Nanobody mutations at a helical face of an Actinomyces acyl carrier protein

This site on an Actinomyces acyl carrier protein mixes methionines and other nonpolar side chains with acidic and basic ones. A binder must cover the greasy surface without burying charged or polar groups that lack partners.

Target sequence: MYSQEQVRDELKTFLARRIPEDILDDDLNIFESGYINSMFAMEIVMHIEEILGFRIPADKLDMKSFRTLGSLTQLVCSLHSEADNLEGEEQ

Starting nanobody sequence: QVQLQESGGGLVQPGGSLRLSCAASGSDISSAAIGWYRQAPGKQREPVAISEYDGTANYAEPVKGRFTISRDNAQNKVYLQMNSLKPEDTAVYYCWLESEEQSTFSWGQGTQVTVSS

Computed backbone of the complex, before any changes:
Amino acid sequence: MYSQEQVRDELKTFLARRIPEDILDDDLNIFESGYINSMFAMEIVMHIEEILGFRIPADKLDMKSFRTLGSLTQLVCSLHSEADNLEGEEQ
Amino acid sequence: QVQLQESGGGLVQPGGSLRLSCAASGSDISSAAIGWYRQAPGKQREPVAISEYDGTANYAEPVKGRFTISRDNAQNKVYLQMNSLKPEDTAVYYCWLESEEQSTFSWGQGTQVTVSS
Repeated sequence: MYSQEQVRDELKTFLARRIPEDILDDDLNIFESGYINSMFAMEIVMHIEEILGFRIPADKLDMKSFRTLGSLTQLVCSLHSEADNLEGEEQ
Repeated sequence: QVQLQESGGGLVQPGGSLRLSCAASGSDISSAAIGWYRQAPGKQREPVAISEYDGTANYAEPVKGRFTISRDNAQNKVYLQMNSLKPEDTAVYYCWLESEEQSTFSWGQGTQVTVSS
């Protein structure tokens, strides 16, 4: 189980491979930052699916969800929550 | 909605060549970034090549100098010319599209490339 903070930290570490950490906050528009090309965008999607352990559903591949560290974190946490519900009972 | 259809995969000997094609519909590739990623059996997916919106081509290190990406905006297609193929190039190759117009990412069903003697 990943907490929202753990997910955020993992994503920030990954994004910091291209975006300077000192400007990388929850609200920076990743694609308009000037640091990201489409090959790295491909890597972001692949990294998120690695965190999740499953493919992002096609209807969730909305670039608005990928705009910021904050929105990416919420996307991953939302998809984790849906996966936990499909596993059935809580304990 | 964006649809991507790959073709051109097959079986080829080491040192051989193949040309992959990806036909896009539902999005105009002239306003998109479009390219390829691959997944070998039991391995993580990896980027291969992408043609950016401005025509700049970017390649992953393992394929630089051997693969060439190109587009035909009039036919809404992208191509991957693969030369000097090696067994480690064996993978399913997927077309990838990033559409600013549609605000979405898309990929296709994939085409198998097998490099074996």

Numbering is sequential along each chain rather than by an antibody scheme. All structures and all gains or losses described here were computed, not measured.

Initially, the binder's framework residues Y37, R45, P47 and W107 covered the target helix from M39 to E49. CDR2 met target S38 and M39, while CDR3 ran along target L61 and M63. Each candidate added mutations to the baseline, the best binder up to that point.

S30R+S103Y+T104R had a positive predicted effect. In CDR3, Y103 kept the serine's backbone hydrogen bond with target M63, while its larger side chain packed against M63 and K64 and hydrogen-bonded to R67. Position 104 switched its hydrogen bond from the target's L61 backbone to that of A58. R30, in CDR1, made no lasting contact. The added packing plausibly helped, although no mutation was tested alone. This candidate became the baseline.

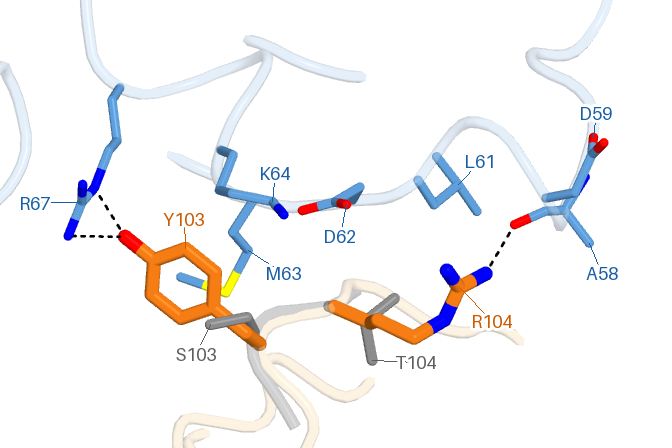
S103Y and T104R beside target A58, M63, K64 and R67, with old side chains gray, new ones orange and target residues blue. Each close-up shows one of several predicted models, with close polar atoms joined by dashes; only those that persist from model to model count as bonds in the text.

For A33G+A57I+E98Q, the predicted effect was negative. Q98 in CDR3 retained the glutamate's hydrogen bond to target S38 and its packing on M63. Position 33 still only grazed S38, and position 57 stayed off the target. Framework packing on target E49 and M46 was reduced, but the mutated residues' own contacts did not explain the decline.

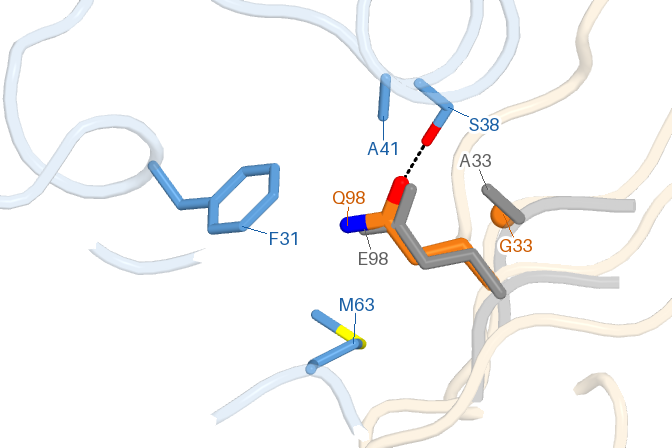
E98Q and A33G near target S38 and M63.

I50W+Y53E+Y103P produced a strongly negative predicted effect. In CDR2, I50 had contacted target S38, M39 and M42, whereas the bulkier tryptophan reached only M39. E53 lost a marginal contact. Proline has no backbone NH to donate, and P103 lost the tyrosine's bond with target M63 along with its side-chain contacts.

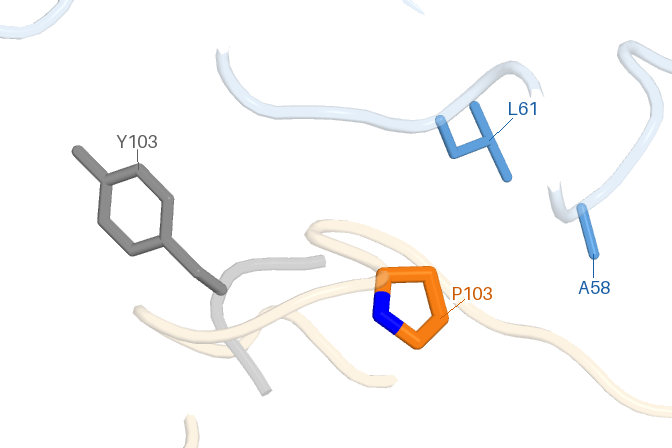
Y103P near target A58 and L61, with the old binder laid onto the new pose.

The predicted effect of Y53V+Y103S+F105I was negative. Both CDR3 positions kept their backbone bonds, but S103 gave up the tyrosine's side-chain contacts and V53 no longer brushed the target. F105 had packed against target A41, V45, M63 and F66, while isoleucine reached only M63. Backbone pairing apparently could not compensate for the missing rings.

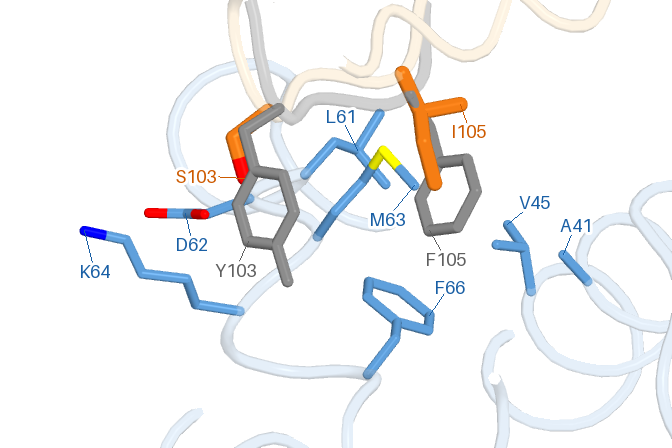
F105I and Y103S near target A41, V45, M63 and F66.

Y103F+R104F+F105P was strongly negative in its predicted effect. No reliable binding pose emerged, so new contacts could not be assigned. Proline at 105 removed both an aromatic ring and a backbone NH beside target L61, a possible cause.

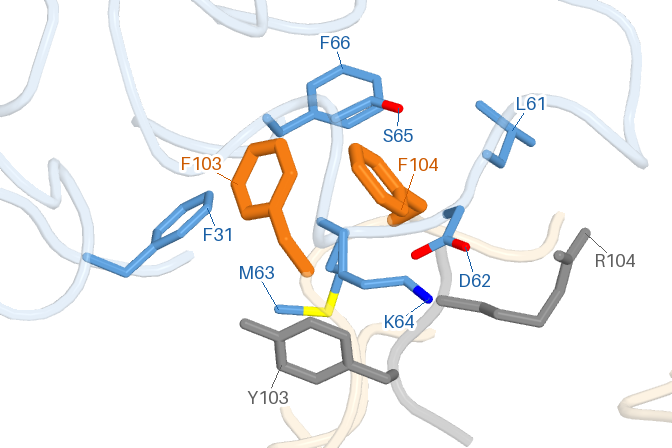
Y103F and R104F near target L61 and M63, with the variant laid onto the earlier pose.

With Y103D+R104N+F105L, the predicted effect was large and negative. D103 kept the backbone bond with target M63 but placed a carboxylate near target D62, probably causing repulsion. N104 lost the bond to target A58. L105 packed on target L61, M63 and F66 but fell short of A41 and V45.

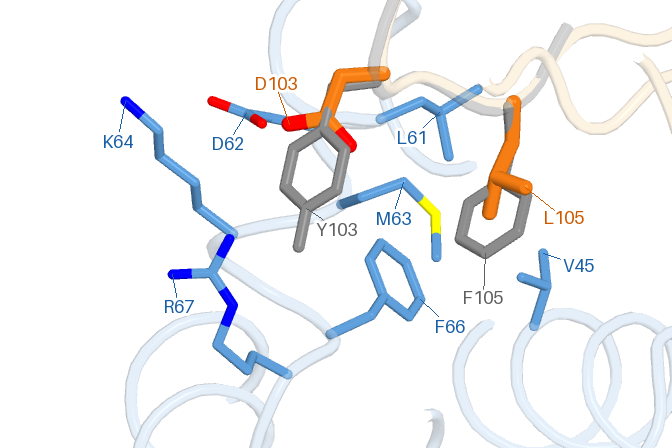
F105L and Y103D near target V45, D62, M63 and F66.

Y53I+S99N+Y103L gave a negative predicted effect. L103 preserved the backbone bond and the packing on target M63 and K64, but had no hydroxyl to offer R67. I53 lost the tyrosine's light contact with the target, and position 99 remained peripheral. Either loss could have contributed.

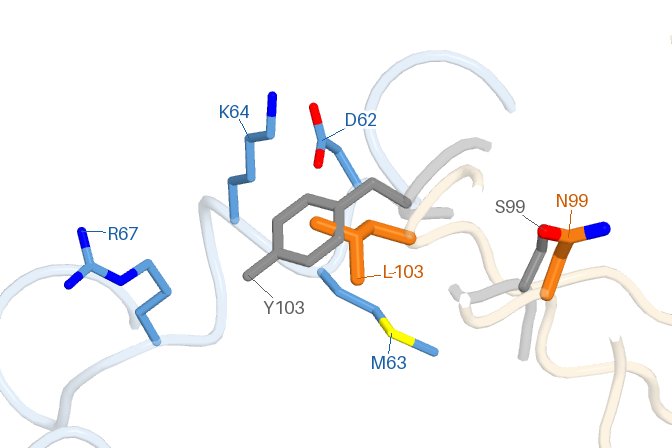
Y103L and S99N near target M63, K64 and R67.

For Y59M+S99T+F105I, the prediction showed a large negative effect, and the complex could not be modelled with confidence. Binder Y59 and S99 had only skimmed target M39 and M63, respectively, making the loss of the well-packed F105 ring the likelier cause.

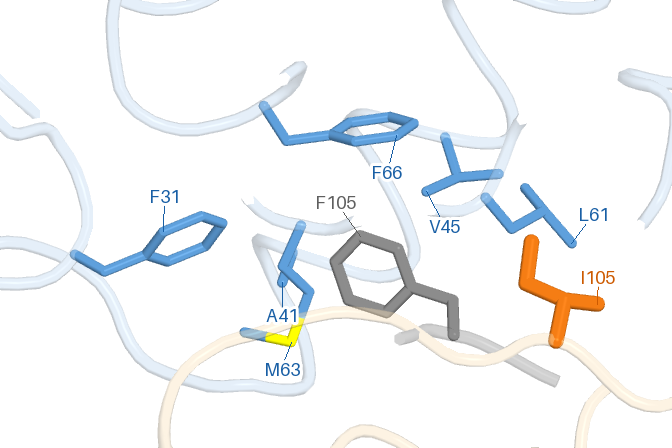
F105I near target A41, V45 and F66, with the variant laid onto the earlier pose.

N58F+S99E+F105V had a strongly negative predicted effect and likewise yielded no dependable pose. Binder N58 had rested against target M39, and S99 had scarcely reached M63. Valine was probably too short to span the nonpolar surface beneath F105, although the other mutations may have added to the loss.

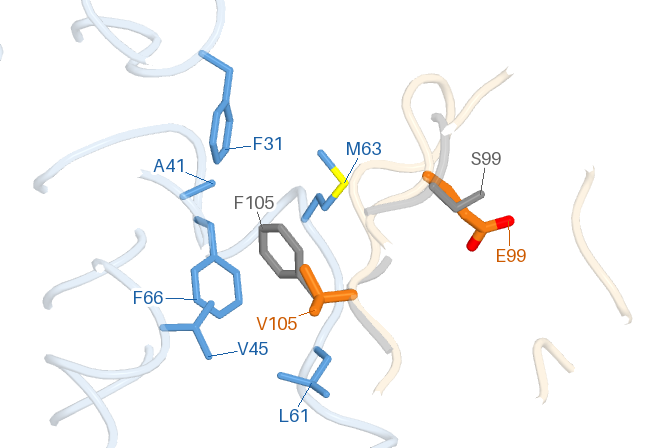
F105V and S99E near target V45, M63 and F66, with the variant laid onto the earlier pose.

The predicted effect of S99N+Y103F+R104L was strongly negative. F103 moved to target L61 and D62 and lost the backbone bond with M63. L104 packed on target V45 instead of bonding to A58, and N99 lay clear of the target. The unchanged F105 lost target A41 and V45, suggesting that CDR3 had slipped out of register.

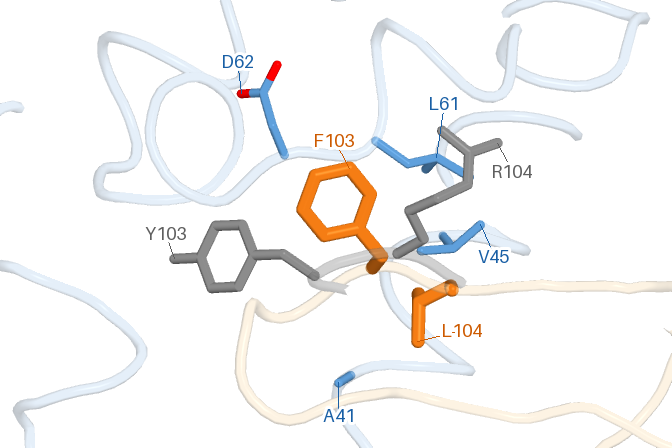
Y103F and R104L near target V45, L61 and D62, with the old binder laid onto the new pose.

A33G+E98Q+E100F had a positive predicted effect. E100 had made no steady contact, whereas F100 packed against target M63, whose flexible thioether side chain suits an aromatic partner. G33 and Q98 preserved their predecessors' contacts. Binder F105 gained packing on target F31, while Y37 lost a hydrogen bond to target R55. Because A33G and E98Q had earlier accompanied a decline alongside A57I, F100 was the likeliest contributor, though it was not isolated. This candidate became the baseline, in which Y103 no longer showed its bond to target R67.

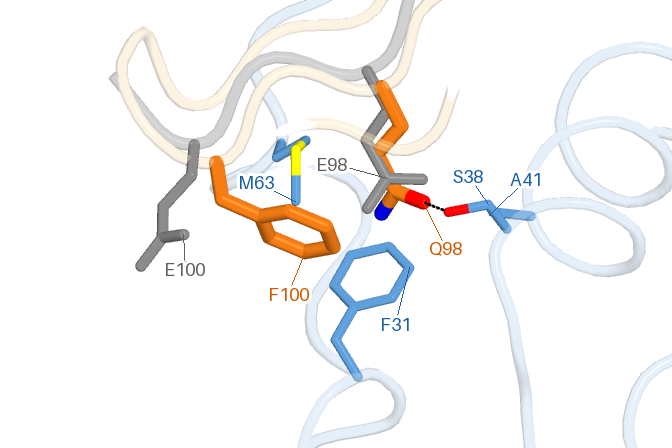
E98Q and E100F near target F31, S38 and M63.

I50Q+Y103F+R104M led to a large negative predicted effect, with no trustworthy pose. The mutations put a polar amide where I50 had met target M39 and M42, removed the Y103 hydroxyl and replaced the arginine that bonded to target A58. Their contributions could not be separated.

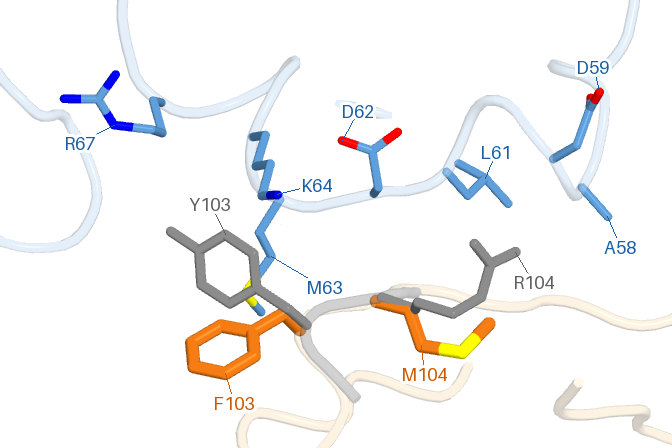
Y103F and R104M near target A58, M63 and K64.

For Q98F+R104V+F105V, the predicted effect was strongly negative. F98 touched target A41 but lost the glutamine's S38 hydrogen bond and M63 packing. V104 made no steady contact, and V105 retained only packing on target L61. The backbone bonds with target L61 and M63 both disappeared, consistent with CDR3 losing its anchorage.

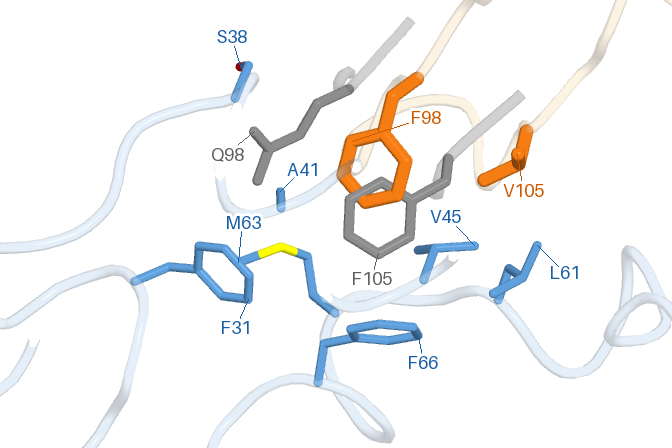
F105V and Q98F near target S38, A41, L61 and F66.

S99G+Y103F+R104V was also strongly negative in predicted effect. G99 and V104 had no lasting contacts, so the bond to target A58 was gone. F103 turned toward target F31, L61, M63 and F66, the surface used by binder F105, and lost its backbone bond with M63. New nonpolar contacts evidently did not make up for the original arrangement.

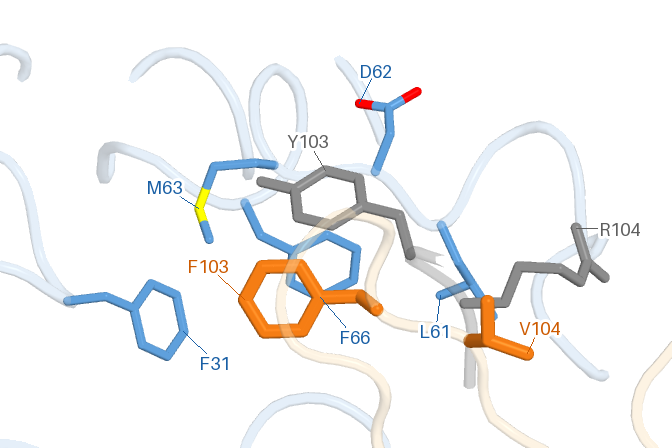
Y103F and R104V near target F31, L61, M63 and F66, with the old binder laid onto the new pose.

A large negative predicted effect followed I50T+N58Y+Y103L. The smaller, more polar T50 kept target S38 and M39 but lost M42, and position 58 shifted from target M39 to N37. L103 kept its backbone bond without packing on target M63 or K64. Coverage of the methionines thus thinned under both CDR2 and CDR3, a plausible explanation.

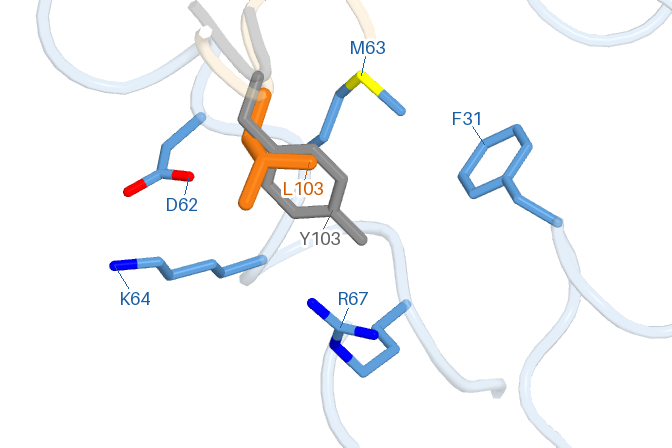
Y103L near target M63 and K64.

E52L+F100Y+Y103L had a strongly negative predicted effect and gave no credible pose. In CDR2, E52 had hydrogen-bonded to the target's S38 side chain and the backbone of S38 and M39. A carboxylate suits such a helix start, and leucine cannot make those bonds. The mutations at 100 and 103 also altered both rings that had packed on target M63, so the cause remained uncertain.

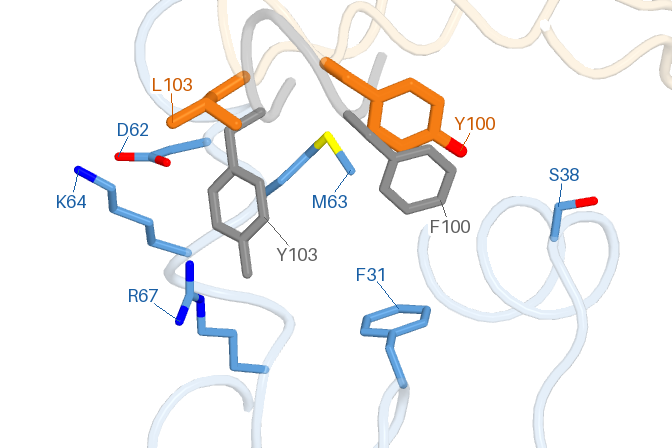
Y103L and F100Y near target M63 and K64.

The best design overall carried S30R+A33G+E98Q+E100F+S103Y+T104R. Its predicted effect relative to the starting nanobody was strongly positive, and its modelled interface was moderately confident.

Final nanobody sequence: QVQLQESGGGLVQPGGSLRLSCAASGSDIRSAGIGWYRQAPGKQREPVAISEYDGTANYAEPVKGRFTISRDNAQNKVYLQMNSLKPEDTAVYYCWLQSFEQYRFSWGQGTQVTVSS

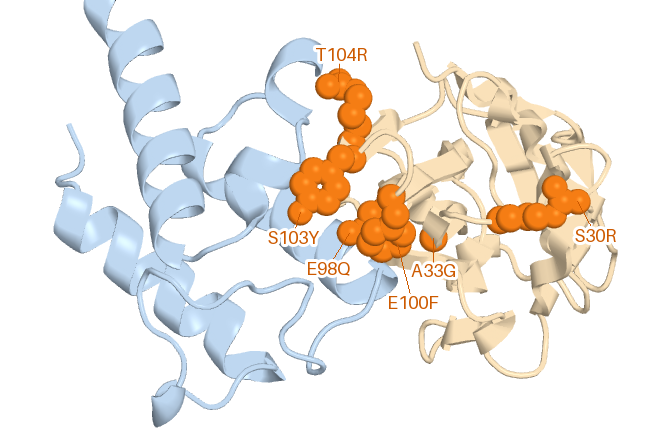
The final complex, with the target pale blue, the binder pale orange and mutated side chains as orange spheres.

Although mutations were only tested in combination, the predictions favored a CDR3 paired with the target backbone at L61 and M63 and supported by aromatic side chains. They favored phenylalanine at binder position 105 against target F31, A41, V45, L61, M63 and F66, tyrosine at 103 over M63 and K64, and phenylalanine at 100 beside M63. Arginine at 104 supplied a hydrogen bond to the target's A58 backbone.

Around target S38, the favored arrangement placed hydrogen-bonding side chains at binder positions 52 and 98, with isoleucine at 50 covering target M39 and M42. The binder's unmutated Y37, P47, W96 and W107 covered the adjacent nonpolar surface, and R45 formed a salt bridge with target E49. The predictions disfavored candidates with an aliphatic residue at 105, proline at 103 or 105, or an acid at 103 near target D62. Those that put a nonpolar residue at 52 or 104, replaced Y103 even with phenylalanine, or made position 50 bulkier or more polar were also disfavored.